The target is a gamma-glutamylcyclotransferase family protein from Chlorobiales.

Target sequence: MMEKKSHLVFVYGTLMHGYHNHVLLEDAVFLGEAETVEKYRLTYTFFPMLTEPPEVHVKGELYQVDDEALANLDILEDIPHLYQRKKIPIQINQEKHLAWVYVYTTGEGLYEIPTGNYRDVRPRNFS

Starting binder: QFDNFTEEEMIEIWRELLRRSGRSSEEVYEEFRRMLRRYVRENPEQAEAARRALRRIREEIEQ

Structure prediction before any mutation:
Amino acid sequence: MMEKKSHLVFVYGTLMHGYHNHVLLEDAVFLGEAETVEKYRLTYTFFPMLTEPPEVHVKGELYQVDDEALANLDILEDIPHLYQRKKIPIQINQEKHLAWVYVYTTGEGLYEIPTGNYRDVRPRNFS
Amino acid sequence: QFDNFTEEEMIEIWRELLRRSGRSSEEVYEEFRRMLRRYVRENPEQAEAARRALRRIREEIEQ
């Protein structure tokens, strides 16, 4: 019997509540709204990209997922071509958690998100 | 307009990425193709615009 493992994943873009890809987390345990302990650069073009250098605390959501969900997230994030996963300190209510975060590997987006919160980018309409 | 990208806007985005990156046009094209594939997964109505943009970008590279 395969051992089921639990992973913490911090998401800051289209996987968050209210975004199209959130369906991949529908069975995950939502732990809360969270932010990165360290600062990063947050940009976007078609989707948000977390990179260096340090500029802002990135806002997002923390989830507990199983191996299957993590594998599906890796496929969405096109590992290793667009993103790579890194373990990064994430903070909820002043408590720190080491979580998987998808970091963009090949450049950055054209537009800055100076608040660190992708929700501040105009949302796409759903009809 | 503001929620979707036109074919022309996609091509201009690729050109701007190329200008800022300092990488070869082929390297930026491959990244851009993957970016658009991911974007279209969320926005399937954009599939035709993305295909046309990529074809025109490929033609531009090969000139």

All structures and binding outcomes here are computed predictions, and none has been measured.

Would R23->S/R37->M/E45->M be a step backward for the starting binder, our template until a round improves on it?

Prediction: Yes, binding worsens. The binder's R23 hydrogen-bonds to the backbone of target T106, and its R37 forms a salt bridge with target D78. Serine is much shorter than arginine and methionine is uncharged, and neither keeps the link. Binder position 45 has no lasting contact either way, so the arginines are the likelier source of the loss.

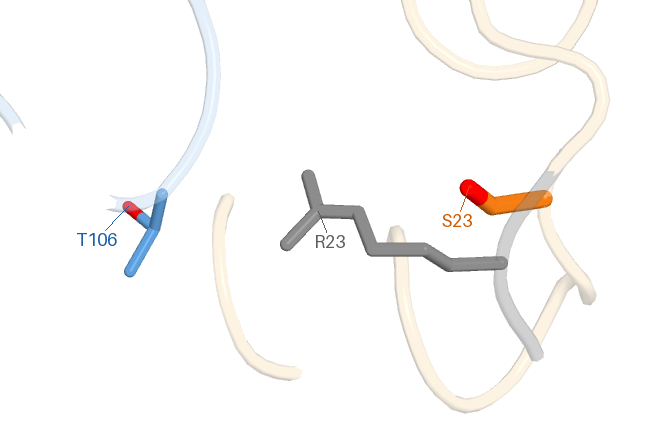
R23->S near target T106, with the old side chain gray, the new one orange and the target blue. Only one of the repeated predictions is pictured each time, with dashes for its possible hydrogen bonds; a bond that most other predictions lack is treated as absent in the text.

Any binding penalty from R23->I/E31->D/F32->V?

Prediction: Yes, a large one, and no reliable bound arrangement emerges. In the template, R23 bonds to target T106, E31 hydrogen-bonds to target Y104 and T106, and F32 rests against target F46. Isoleucine's side chain cannot hydrogen-bond, aspartate is a carbon shorter than glutamate, and valine offers less surface than a ring. Any of these could contribute.

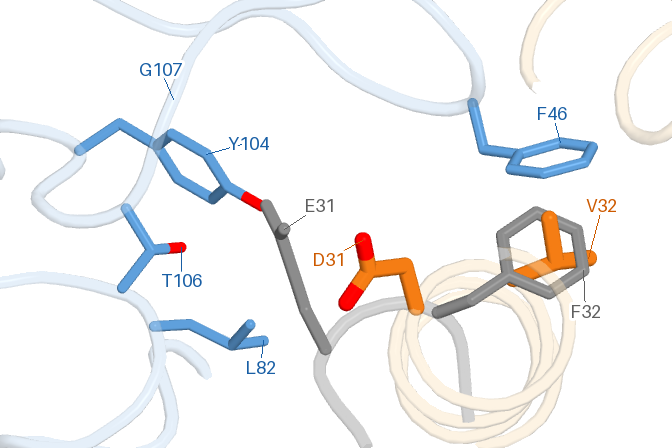
E31->D/F32->V with target F46, Y104 and T106.

Does R23->H/M35->Y/L36->F/Y39->K cost us anything in binding to the target?

Prediction: Yes, much binding is lost, and the variant cannot be placed with confidence. The template's M35, L36 and Y39, all on its second helix, gather around target F46. Bulky rings at 35 and 36 may crowd this greasy patch, while lysine brings a charge to it. Histidine may also fall short of the target backbone that R23 reaches.

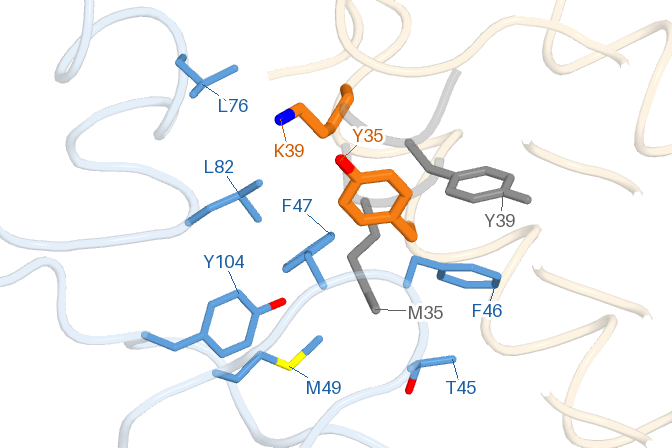
M35->Y/Y39->K with target T45, F46, F47 and M49.

Suppose L17->P/E31->D/R38->A/E42->K were present. Would this binder become a poorer binder of the target?

Prediction: Yes, a poorer one, and it shifts position. D31 loses the hydrogen bonds to target Y104 and T106. A38 still touches target F47 but gives up arginine's bonds to target T14 and E77. K42 takes over the E77 salt bridge, leaving target T14 and N21. Proline, a helix breaker, still meets target L110, but its neighbours on the first helix lose that contact.

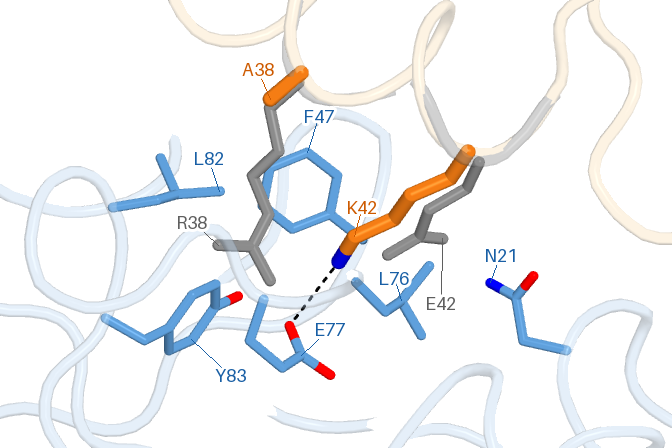
E42->K/R38->A with target N21, F47, L76 and E77, the old binder overlaid on the new pose.

Would N4->D/R20->W/R34->K set this binder back?

Prediction: Yes, a long way, with no dependable model of the complex. The template's N4 only grazes the target, but R20 hydrogen-bonds to the backbone of target L110, and R34 pairs with target D78 while lying against H81 and L82. Tryptophan may be too bulky at 20. Lysine keeps the charge at 34 but lacks arginine's broad, flat tip, which may matter there.

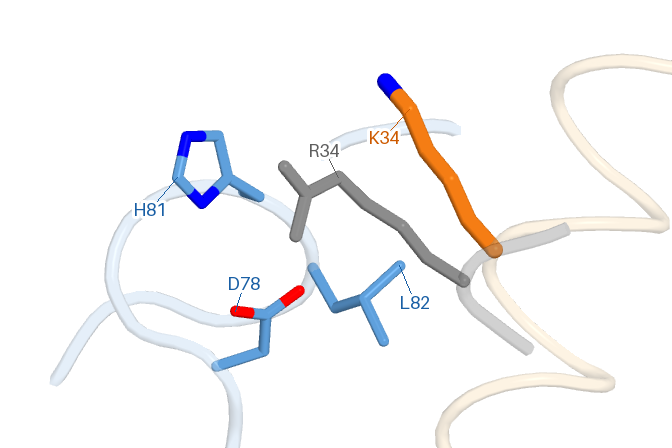
R34->K with target D78, H81 and L82.

Is there a binding penalty for L36->E/Y39->W/N43->D?

Prediction: Yes, a heavy one, and the binder sits differently on the target. L36 leans on target F46, whereas E36 makes no lasting contact. W39 keeps tyrosine's contact with that ring, and D43 merely brushes target H20. Putting a carboxylate in the nonpolar cluster is a plausible cause, though the larger tryptophan could also force the move.

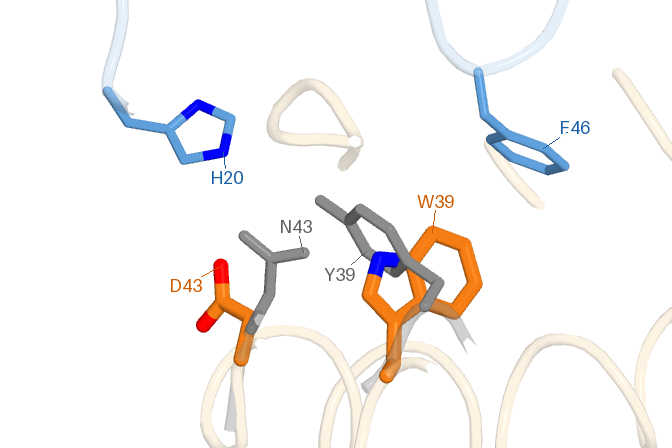
Y39->W/N43->D with target H20 and F46, the old binder overlaid on the new pose.

Do we give up any binding with R23->H/F32->Y/R37->L?

Prediction: Yes, a great deal. Y32 still touches target F46, but H23 drops the bond to target T106 and L37 cannot pair with target D78. As the binder shifts, its R34 also loses packing against target D78 and H81, and its R38 no longer bonds to target T14. The polar links appear to depend on one another.

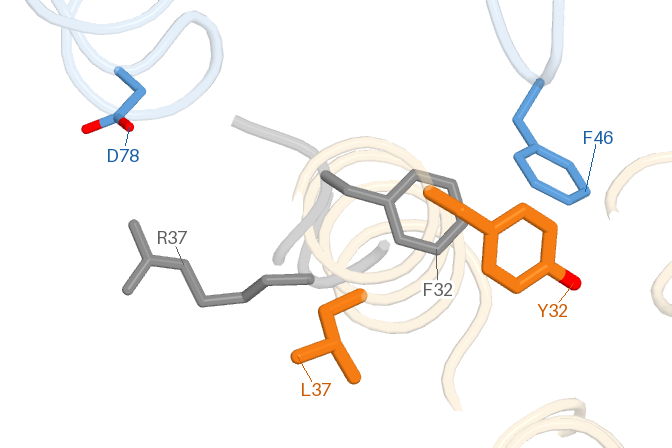
F32->Y/R37->L with target F46 and D78.

With F5->Y/R20->K/M35->I/E42->G in place, would this become a poorer binder?

Prediction: No, a better one, and it becomes the template. Y5 keeps target F46 and adds target R124. K20 preserves the hydrogen bond to the target's L110 backbone. I35 gives up target T45 but stays against F46 and F47. G42 sheds glutamate's bonds to target T14 and N21, while the binder's R38 gains target L76 and L82. Removing the glutamate may let R38 settle in, but no single replacement can be credited.

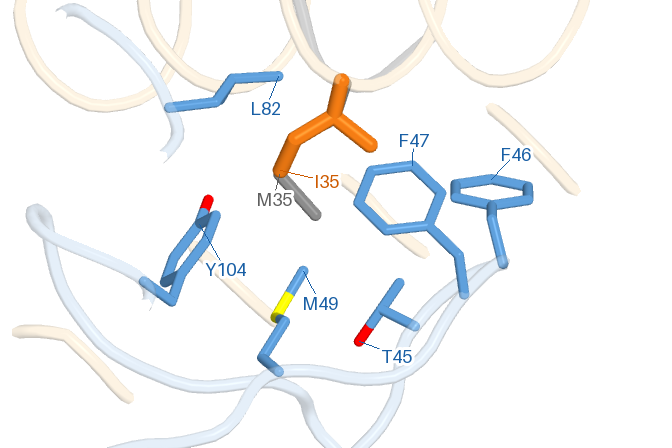
M35->I with target T45, F46, F47 and M49.

Would Y5->D/L17->Y/E31->G/Y39->F be a step backward?

Prediction: Yes, a big one. Y17 keeps target L110 and adds a hydrogen bond to target T45, and F39 extends its reach to target F126. However, D5 loses the ring's contacts with target F46 and R124, and G31 has no side chain to bond to target Y104 and T106. Those losses seem to outweigh the additions.

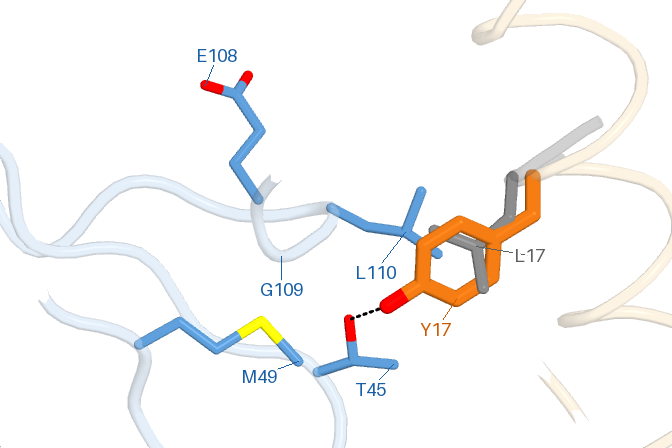
L17->Y with target T45, M49 and L110.

Does R34->V/R38->H/Y39->I/R41->T carry a binding penalty?

Prediction: Yes, a steep one. I39 keeps the contacts with target F46 and F47, so suspicion falls on the arginines. V34 loses the salt bridge to target D78, H38 loses the bonds to target T14 and E77, and T41 no longer reaches target L76. Arginine probably suits this acidic stretch because its long stem covers leucines while its tip meets carboxylates.

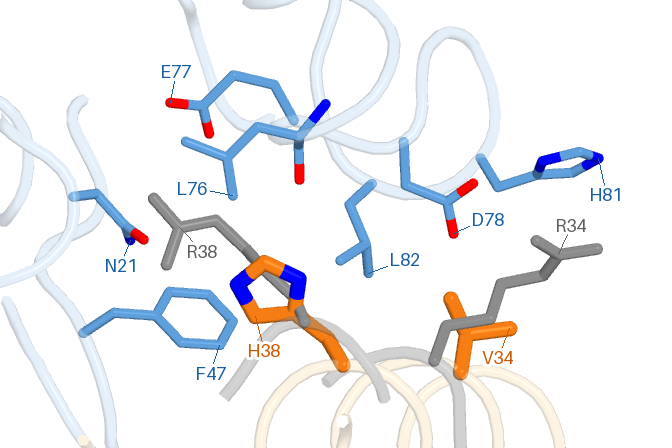
R38->H/R34->V with target L76, E77, D78 and L82.

Does N4->F/I13->A/F32->V/R34->K cost us any binding?

Prediction: Yes, a lot, and the variant finds no convincing position on the target. The template's N4 is peripheral, but I13 and F32 both touch target F46, and smaller side chains may leave that ring less covered. Lysine again replaces the arginine facing target D78. Both F32->V and R34->K featured in earlier setbacks, but neither has been tried alone.

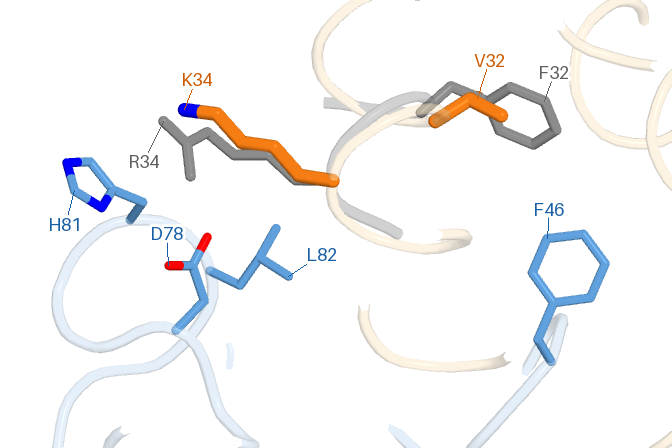
R34->K/F32->V with target F46, D78, H81 and L82.

Suppose F2->M/E9->N/E31->D/L36->F were present. Would the binder be poorer for it?

Prediction: Yes, far poorer. M2 and F36 keep their contacts with target H20 and F46, respectively. N9 loses a salt bridge to target R124, and D31 only skims target T106, apparently too short for glutamate's hydrogen bonds. The binder's unchanged R23 and R34 also lose their links to target T106 and D78.

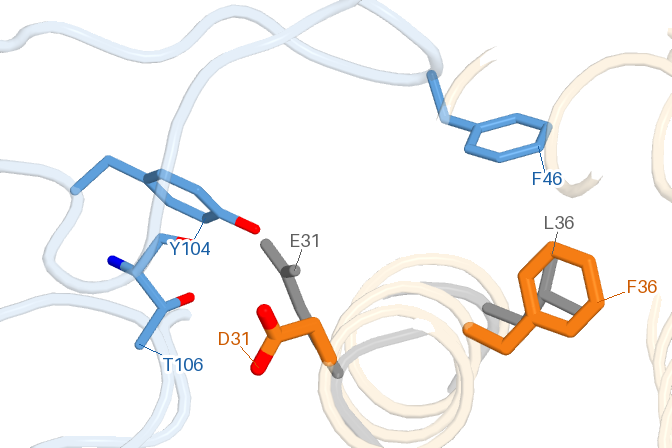
E31->D/L36->F with target F46, Y104 and T106.

Would F2->P/D3->P/E16->L move the binder backward?

Prediction: No, it is more like standing still, and the template is unchanged. P2 touches target H20 as phenylalanine did, and L16 takes glutamate's place against target L110. P3 stays beside target P123 but loses hydrogen bonds to the backbone of target R124 and N125. Those bonds may be dispensable, or offset by new contacts from the binder's Y5 and E9 to target F126.

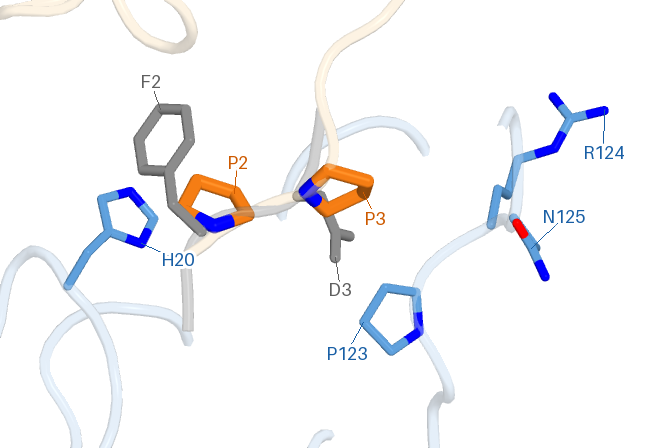
D3->P/F2->P with target H20, P123, R124 and N125.

Any penalty in binding from D3->P/R34->H/I35->E/E45->A?

Prediction: Yes, a severe one, with no trustworthy bound structure. D3->P was tolerated in the previous round, and the binder's E45 has no lasting target contact. That points toward positions 34 and 35. Histidine is shorter than arginine and mostly neutral, a weak partner for target D78, while glutamate puts a charge where isoleucine meets target F46 and F47.

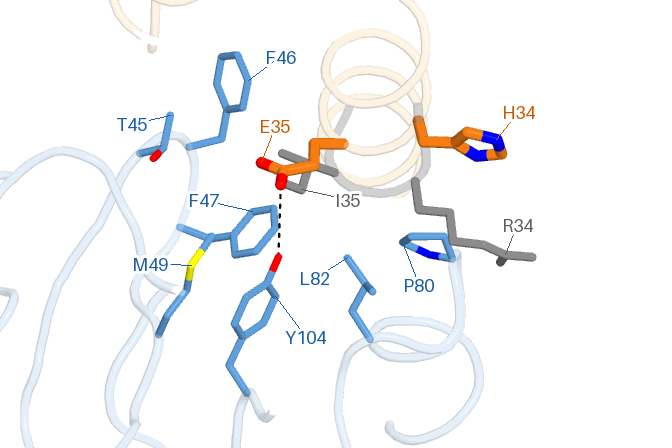
I35->E/R34->H with target F46, F47, M49 and L82.

Is any binding lost with F2->H/I13->S/K20->Y/R34->L?

Prediction: Yes, a large amount. H2 leaves target H20, S13 makes only glancing contact around target F46, and Y20 loses lysine's hydrogen bond to the target's L110 backbone. L34 still lies against target H81 but cannot form the D78 salt bridge. The interface thins in several places, so the blame cannot be narrowed down.

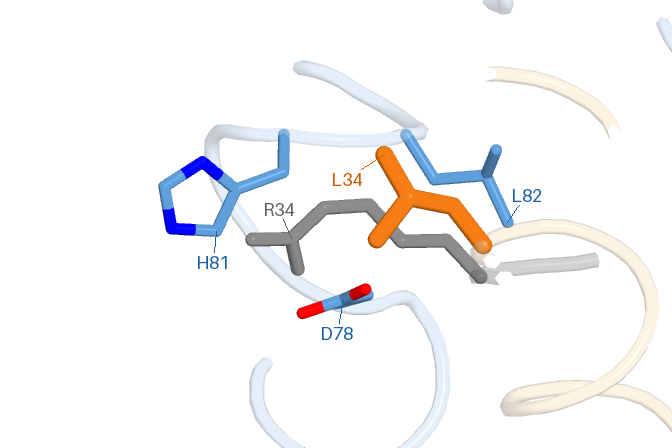
R34->L with target D78, H81 and L82.

If F2->P/I13->T/Y39->L were present, would this be a poorer binder?

Prediction: No, a better one, and it becomes the template. P2 keeps target H20, and T13 and L39 both keep target F46. Position 39 loses target F47, and the binder's R34 loses target L82, so the contacts do not explain the gain. F2->P also appeared in a neutral round, which hints at a role for the other replacements without proving it.

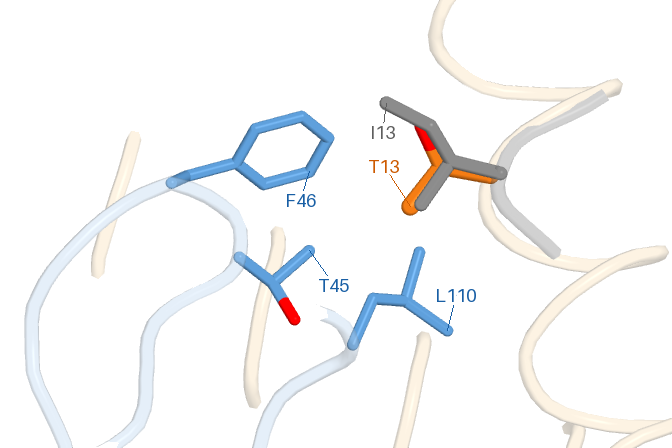
I13->T with target T45, F46 and L110.

Would D3->N/R23->M/L36->I/R38->E be a step back?

Prediction: Yes, a major one, and where the variant would sit is uncertain. The template's D3 no longer holds the target, but its R38 bonds to target T14 and E77. Glutamate at 38 would be expected to repel E77. Methionine cannot make R23's hydrogen bond to target T106, and isoleucine changes the shape presented to target F46.

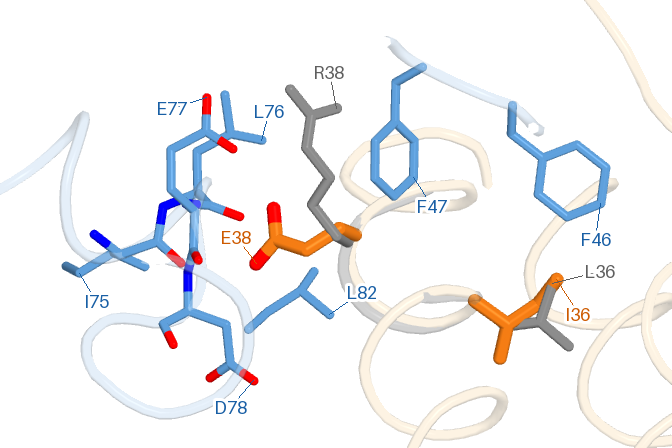
R38->E/L36->I with target F46, F47 and E77, the variant overlaid on the template's pose.

Is there a binding penalty from P2->S/R37->N/R38->M/G42->Q?

Prediction: Yes, a large one. S2 leaves target H20, and N37 loses the salt bridge to target D78. M38 lies against target F47, L82 and Y83 but cannot bond to T14 or E77 as arginine does. Q42 gains contacts with target H20, F47 and F126, yet the added packing apparently does not make up for the lost charge pairs.

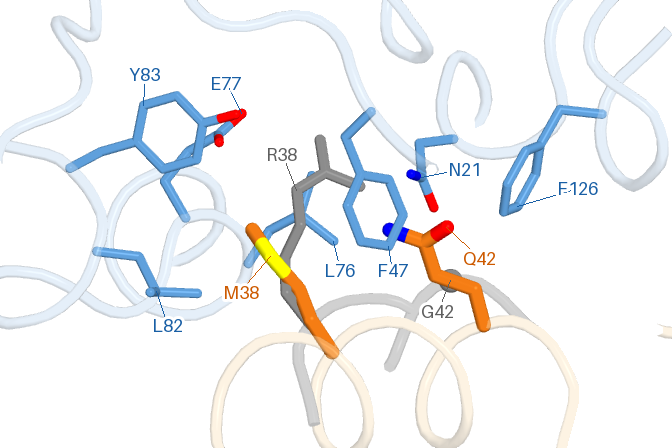
R38->M/G42->Q with target F47, E77, L82 and F126.

The best design combines F5->Y/R20->K/M35->I/E42->G with F2->P/I13->T/Y39->L. It is predicted to bind better than the starting binder, through a confidently modelled interface.

Final binder: QPDNYTEEEMIETWRELLRKSGRSSEEVYEEFRRILRRLVRGNPEQAEAARRALRRIREEIEQ

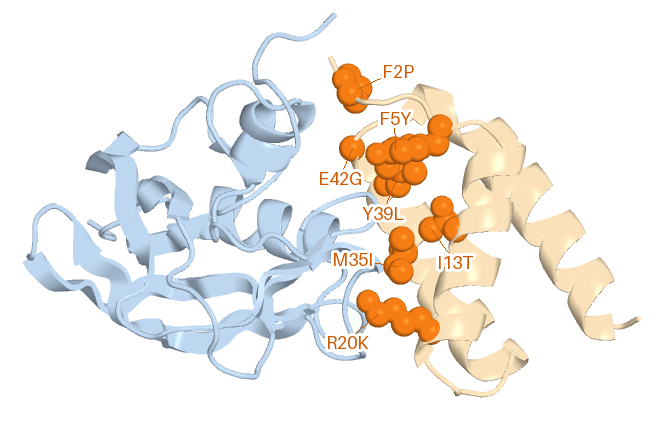
The whole final complex, with the target pale blue, the binder pale orange and the side chains that differ from the start as orange spheres.

Since replacements always came in groups, the preferences at each position are inferences. The predictions favor a close-fitting, largely nonpolar cluster around target F46 and F47: phenylalanine at binder position 32, isoleucine at 35 and leucine at 36 and 39, supported by Y5 and T13. Variants with a charge at 5, 35, 36 or 39 all do badly, as do those that change F32 or L36.

Beside that cluster, the predictions favor arginine at binder positions 34, 37, 38 and 41, facing the target's L76, E77 and D78. Every variant that replaces one of them is predicted to bind worse, even with lysine at 34.

At the edges, they favor long hydrogen-bonding side chains: glutamate at 31 for target Y104 and T106, arginine at 23 for the target's T106 backbone, and lysine or arginine at 20 for its L110 backbone, with binder L17 alongside. Positions 2, 3, 16 and 42 appear more flexible. The changes to avoid are those that shorten these polar side chains or trade their hydrogen bonds and salt bridges for extra packing.